The target is an IrrE N-terminal-like domain-containing protein from Moorella, and the sequence shown may be just one domain of it. The binder is a nanobody (VHH).

Target: MQEYIIKAVNDLVKKYNTRDPLKLAECLGIKIFHYPFRKIKGMVLEFMGRKLIGINSSLPKAEQIIIVGHEIGHDQLSPAGLGYFFMVENTCIITGSEEYRANAFTAELLLAEERPRYGQTIEEFAAELGVPPELVKIKFIK

Starting nanobody: QVQLVESGGGLVQAGGSLRLSCAASGSNFADSTAGWYRQAPGKQRELVAAISLVQHITYADSVKGRFTLSRDNAKNTVYLQMNSLKPEDTAVYYCNVRSGGDYWGQGTQVTVSS

The two are predicted to dock like this:
Amino acid sequence: MQEYIIKAVNDLVKKYNTRDPLKLAECLGIKIFHYPFRKIKGMVLEFMGRKLIGINSSLPKAEQIIIVGHEIGHDQLSPAGLGYFFMVENTCIITGSEEYRANAFTAELLLAEERPRYGQTIEEFAAELGVPPELVKIKFIK
Amino acid sequence: QVQLVESGGGLVQAGGSLRLSCAASGSNFADSTAGWYRQAPGKQRELVAAISLVQHITYADSVKGRFTLSRDNAKNTVYLQMNSLKPEDTAVYYCNVRSGGDYWGQGTQVTVSS
Repeated sequence: MQEYIIKAVNDLVKKYNTRDPLKLAECLGIKIFHYPFRKIKGMVLEFMGRKLIGINSSLPKAEQIIIVGHEIGHDQLSPAGLGYFFMVENTCIITGSEEYRANAFTAELLLAEERPRYGQTIEEFAAELGVPPELVKIKFIK
Repeated sequence: QVQLVESGGGLVQAGGSLRLSCAASGSNFADSTAGWYRQAPGKQRELVAAISLVQHITYADSVKGRFTLSRDNAKNTVYLQMNSLKPEDTAVYYCNVRSGGDYWGQGTQVTVSS
């Protein structure tokens, strides 16, 4: 199920030699702006030939970084076609498969080099990393 | 090959401070969890502090409020500022990074005299 997504992450990491979402956005030429959105966590869009990621500035720092990875996932996993446009509005319905793919991309990006310590639960591991347990489950539980 | 070089250990009186440094080569230190563990004689190695890829920091309960972990990604280095040191902090301190595996420094001795 995740082979396509794993390949997309591995290709980026090989090309840019980083798993840091903030550095990866810079390498991809994606500008990041912060705004205190009311209902959304983040968005990715293309405007006048420039790719932009908007991040909800009201979120904790760790979550903001996770969302940058998520929005890179949307950008990189978009269907082939003109103008890699992907726009998420606070009132748009996002399909579960698109959000799953972006979450799986994020899980692979952030967790491929990580592993739980001996005897550590999924919840303890997630808390140590500062990531949602759902990302850990995507990477480590089928 | 990942190589980790620790520095900053030594002998200090109780209530004193030390700053440990760990510089890495051969790895992107910022791409995974990195931090410090310690092992006192006859005890298991225990986590002291770790920082994750998303800049989340975890401390052992015994060091919260006294120790501060930071990471300088440009220098590929993590730091542990240890304040208000106690004799029970006496241990060998090991730098750790989880870059596709567990990599450890050779350790630096911290001794806190009463």

Residues are numbered sequentially along each chain, without an antibody numbering scheme. The target site combines a largely nonpolar helical surface (A62, I65, I66, L110, and L129 beside acidic E128) with polar, charged loops (N17 to D20, and E113 to R117). At the start, the nanobody's CDR2 lies against the helices, while CDR1 and CDR3 meet the loops.

All structures and binding effects here are model predictions, and experiments might show something different.

## Round 1: R98->Y

Binder R98, in CDR3, packs against target R117, putting like charges close together. We look at R98->Y, and the predicted call is a large reduction in binding.

The variant has no reliable pose, so there are no new contacts to read. Removing an apparent repulsion sounds sensible, but the arginine may supply reach or polar interactions that tyrosine cannot. We keep the starting design.

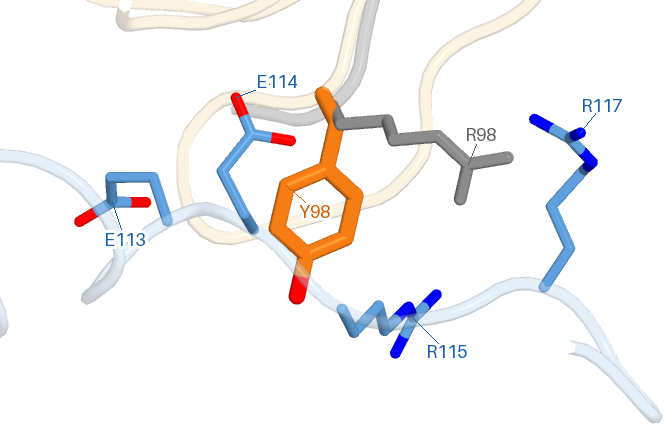
R98->Y laid onto the earlier pose near target E113, E114, R115 and R117, with the old side chain gray, the new one orange and target residues blue. In every panel, a dashed line is a polar contact in that particular model; a bond that most other predictions lack is treated as absent in the text.

## Round 2: D31->R

Binder D31, in CDR1, rests against target T18 and R19 and hydrogen bonds to the backbone of R19 and D20. The D31->R change is predicted to help binding.

R31 hydrogen bonds to target N17, packs against N17 and E113, and forms a salt bridge with E113. Binder A30 gains a backbone hydrogen bond with target R19, and binder S99 bonds to E113. Arginine's length and charge probably let it link the target's loops, outweighing its closeness to positive R19. This becomes the best design so far.

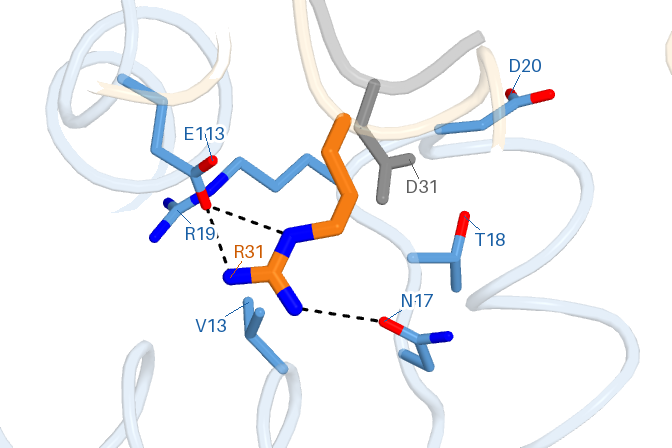
D31->R beside target N17, T18, R19, D20 and E113.

## Round 3: N28->Q and V54->L

Binder N28, in CDR1, hydrogen bonds to the backbone of target N17. Binder V54, in CDR2, sits against target A62, I65, L110 and G130. Together, N28->Q and V54->L raise a flag for a large predicted loss of affinity.

L54 stays on the nonpolar patch and reaches target I66 and V131, but Q28 finds no lasting partner. Binder A30 and R31 also lose their hydrogen bonds to target R19 and N17. A loosened CDR1 may be the cost, though either mutation could be responsible. Neither is kept.

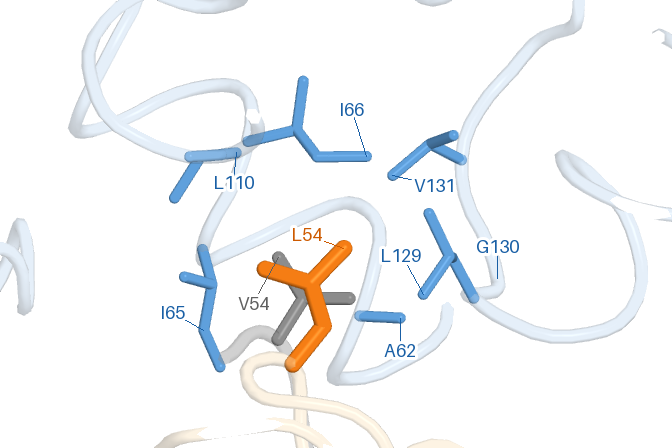
V54->L among target A62, I65, I66, L110 and V131.

## Round 4: L53->S

Binder L53, in CDR2, lies against target R19 and L110. We try L53->S, and binding drops, per the model.

S53 hydrogen bonds to target E114 and the backbone of L110. Elsewhere, binder A30 and T58 lose their bonds to the target backbone. The new polar contacts probably fail to repay the loss of leucine's nonpolar fit, since polar groups must give up water to pair at an interface. L53 stays.

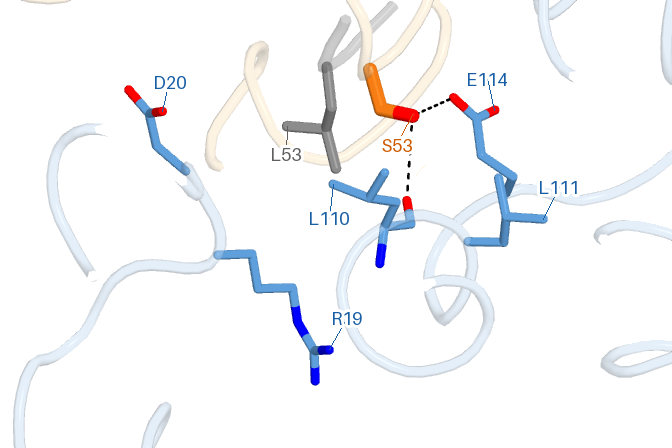
L53->S near target R19, L110 and E114.

## Round 5: S32->T and S99->F

Binder S32, in CDR1, only grazes target E113 and E114, while binder S99, in CDR3, hydrogen bonds to E113. For S32->T with S99->F, the predicted call is reduced binding.

T32 remains just as peripheral. F99 leans on E113 without the hydrogen bond, and binder R31 stops packing there. A phenyl ring is plausibly a poor neighbor for this carboxylate, but the paired test cannot isolate its effect. Both mutations are dropped.

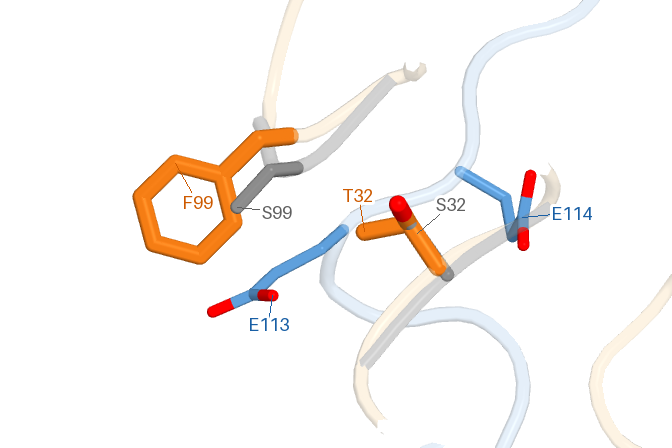
S32->T and S99->F beside target E113 and E114.

## Round 6: R31->Y

Binder R31 hydrogen bonds to target N17 and pairs with E113. The R31->Y change hurts predicted binding.

Y31 packs against target D20 instead, and the hydrogen bonds from binder A30 to target R19 and from binder S99 to E113 disappear. Tyrosine is large but cannot form the salt bridge, which suggests that bulk alone is not what this position needs. R31 stays.

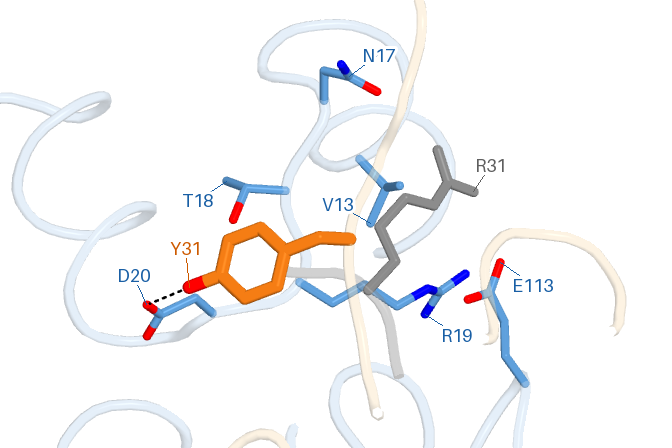
R31->Y near target N17, R19, D20 and E113.

## Round 7: H56->I

Binder H56, in CDR2, hydrogen bonds to the backbone of target A127 and rests on L129 and G130. The flag on H56->I is a large expected loss of affinity.

I56 packs against target A62, I65, I66 and G130, and the pose moves. Binder A30 and T33 lose backbone hydrogen bonds to target R19 and E114. Histidine's polar ring may fix the position of CDR2, whereas isoleucine may draw it toward the nonpolar patch at the expense of CDR1. We keep H56.

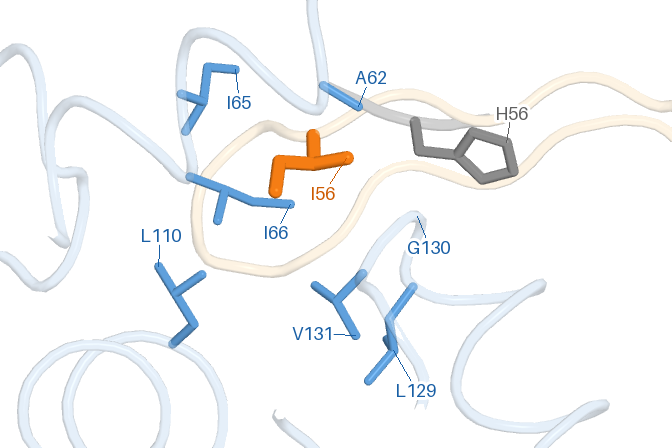
H56->I with target A62, I65, I66, L129 and G130.

## Round 8: T58->I and S99->Q

Binder T58, in CDR2, hydrogen bonds to the backbone of target E128, and binder S99 to target E113. We try T58->I with S99->Q, and modelled binding rises.

I58 packs against E128, and Q99 only brushes E113, so both positions give up their hydrogen bonds. Isoleucine may suit the nonpolar stem of the glutamate, but the contacts do not clearly explain the gain, and neither mutation can claim it alone. Both join R31 in the best design so far.

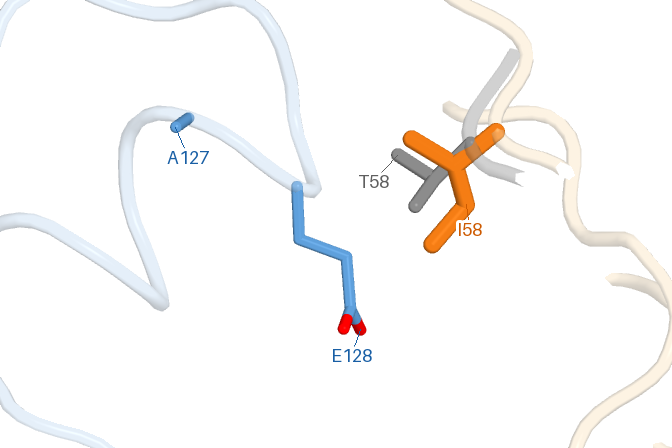
T58->I beside target A127 and E128.

## Round 9: Q55->G and I58->R

Binder Q55, in CDR2, rests on target I65, and binder I58 on target E128. Looking at Q55->G with I58->R, the model calls a large reduction in binding.

G55 has no persistent contact. R58 forms a salt bridge with E128 but comes close to positive target R117, and binder N28 and A30 lose bonds to the target's N17 to R19 stretch. Lost packing, glycine's flexibility and charge crowding could each contribute. We discard both mutations.

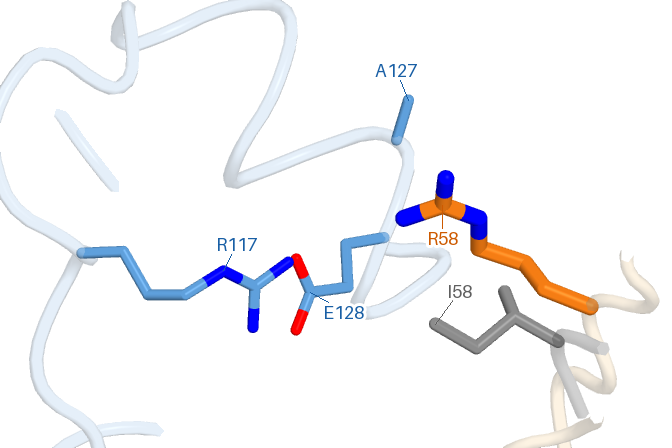
I58->R near target R117, A127 and E128.

## Round 10: R31->A and Q99->N

Binder R31 now contacts target N17 and T18 and still pairs with E113, which binder Q99 barely reaches. The combined R31->A and Q99->N change is predicted to hurt binding badly.

A31 makes no sustained contact, N99 stays marginal, and binder N28 and A30 again lose backbone partners. Given round 6, losing the arginine is the likelier cause, although N99 is not tested alone. Neither mutation is carried forward.

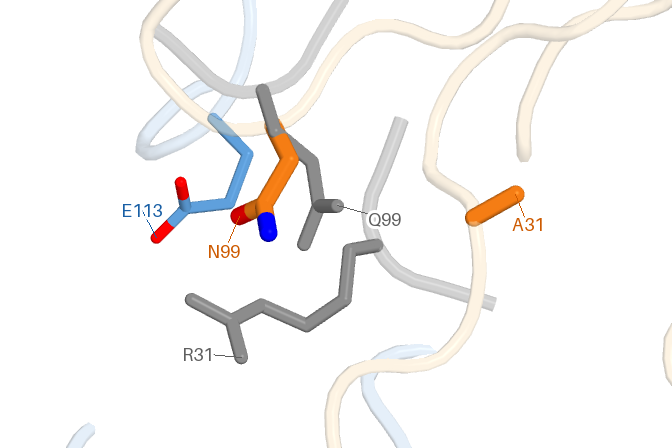
R31->A and Q99->N with target E113, the old binder laid onto the new pose.

## Round 11: R31->D

Binder R31 links target N17 with E113. R31->D, which restores the starting residue, is flagged for a large predicted loss of affinity.

The model finds no dependable pose. A short, negative side chain presumably cannot reproduce the link to acidic E113. The starting design does have a pose with D31, so the effect seems to depend on the residues now at 58 and 99. We retain R31.

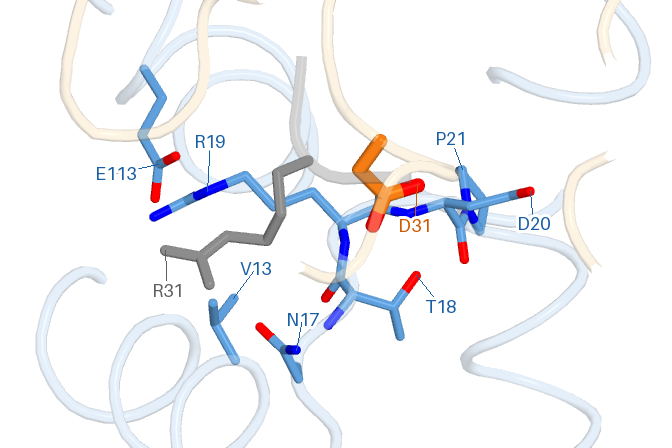
R31->D laid onto the earlier pose near target N17, R19, D20 and E113.

## Round 12: L53->F

Binder L53 still sits against target R19 and L110. We try L53->F, and binding falls sharply, per the model.

F53 contacts target L110, E114 and L129, and the nanobody shifts. Binder D102 gains a salt bridge with target R117, but binder N28 and A30 lose bonds to the N17 to R19 stretch. With round 4, this suggests a space that suits leucine, with serine too small and polar and phenylalanine too bulky. L53 stays.

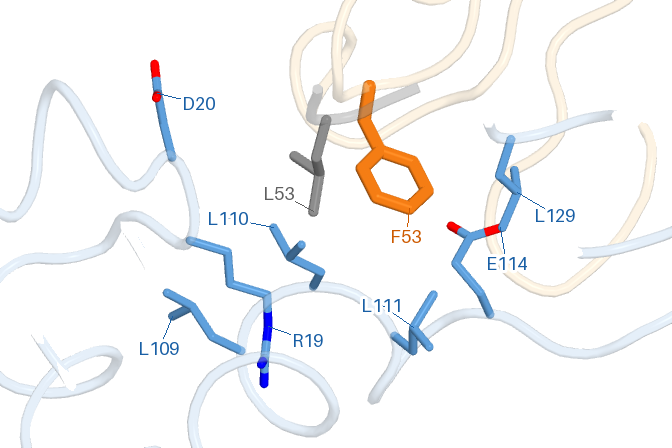
L53->F among target R19, L110, E114 and L129.

## Round 13: R98->K

In the best design so far, binder R98 hydrogen bonds to the backbone of target R115 and forms a salt bridge with E128, while remaining near R117. For R98->K, the predicted call is much weaker binding.

K98 only skims target E113 and E114, and binder N28 and A30 lose backbone bonds too. Lysine preserves the charge, so arginine's longer reach and flat, branched guanidinium group probably matter as well. The mutation is dropped.

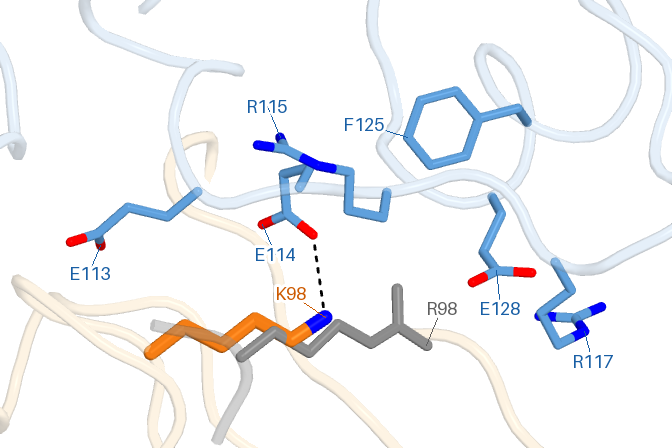
R98->K near target E113, E114, R115, R117 and E128.

## Round 14: S52->G

Binder S52, in CDR2, packs against target L129 and hydrogen bonds to its backbone. The S52->G change hurts computed binding severely.

No trustworthy pose emerges. Glycine removes the hydroxyl and makes the loop more flexible, and either effect could unseat CDR2. We keep S52.

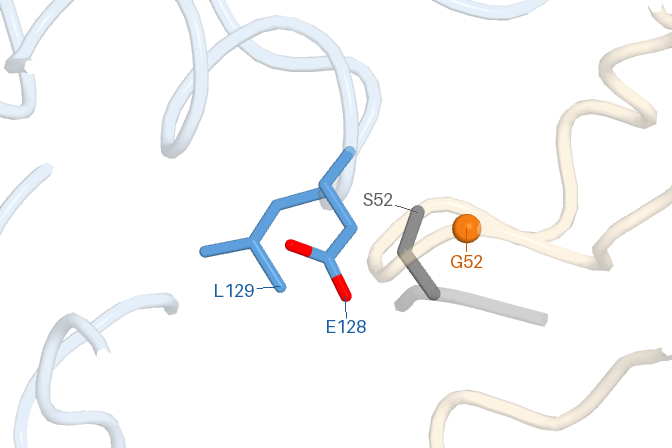
S52->G beside target E128 and L129.

## Round 15: R98->H

Binder R98 spans target E128 and the backbone of R115. The flag on R98->H is a large predicted loss of affinity.

H98 makes only glancing contact with target E113, E114 and R117, and binder A30 loses its bond to target T18. Histidine is shorter and mostly neutral. Like tyrosine and lysine, it apparently cannot match arginine's combination of reach, charge and hydrogen bonding. R98 stays.

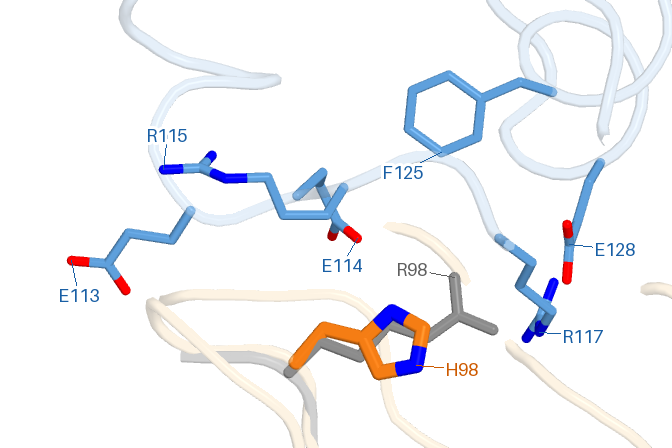
R98->H near target E113, E114, R115, R117 and E128.

## The overall best design

The best design comes from round 8 and carries D31->R, T58->I and S99->Q. It is predicted to bind far better than the start, and its modelled interface is confident.

Final nanobody: QVQLVESGGGLVQAGGSLRLSCAASGSNFARSTAGWYRQAPGKQRELVAAISLVQHIIYADSVKGRFTLSRDNAKNTVYLQMNSLKPEDTAVYYCNVRQGGDYWGQGTQVTVSS

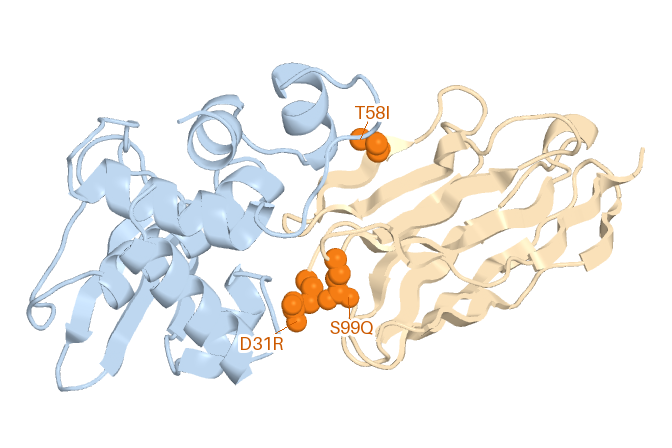
The final complex, with the target pale blue, the binder pale orange and side chains that differ from the start as orange spheres.

## What this target wants

The predictions favor arginine at binder position 31, linking target N17 and E113, and at 98, linking target E128 and the R115 backbone. Both are preferred despite nearby positive charges. They also favor a CDR1 that keeps binder N28 and A30 bonded to the target backbone from N17 to D20, contacts that many weaker variants partly lose, with binder T33 holding target E114.

In the binder's CDR2, the predictions favor small, polar S52 and the polar ring of H56, which bond to the backbone of target L129 and A127. Between them, medium-sized, nonpolar L53 fits against target R19 and L110. Binder V54 and Q55 on the helical patch, and I58 with Q99, are also favored, though that evidence comes only from paired mutations.

The predictions argue against replacing either arginine, shrinking or enlarging L53, or removing the polar groups at 52 and 56. A new salt bridge or extra packing is not enough reason to expect tighter binding when it comes with a loosened CDR1.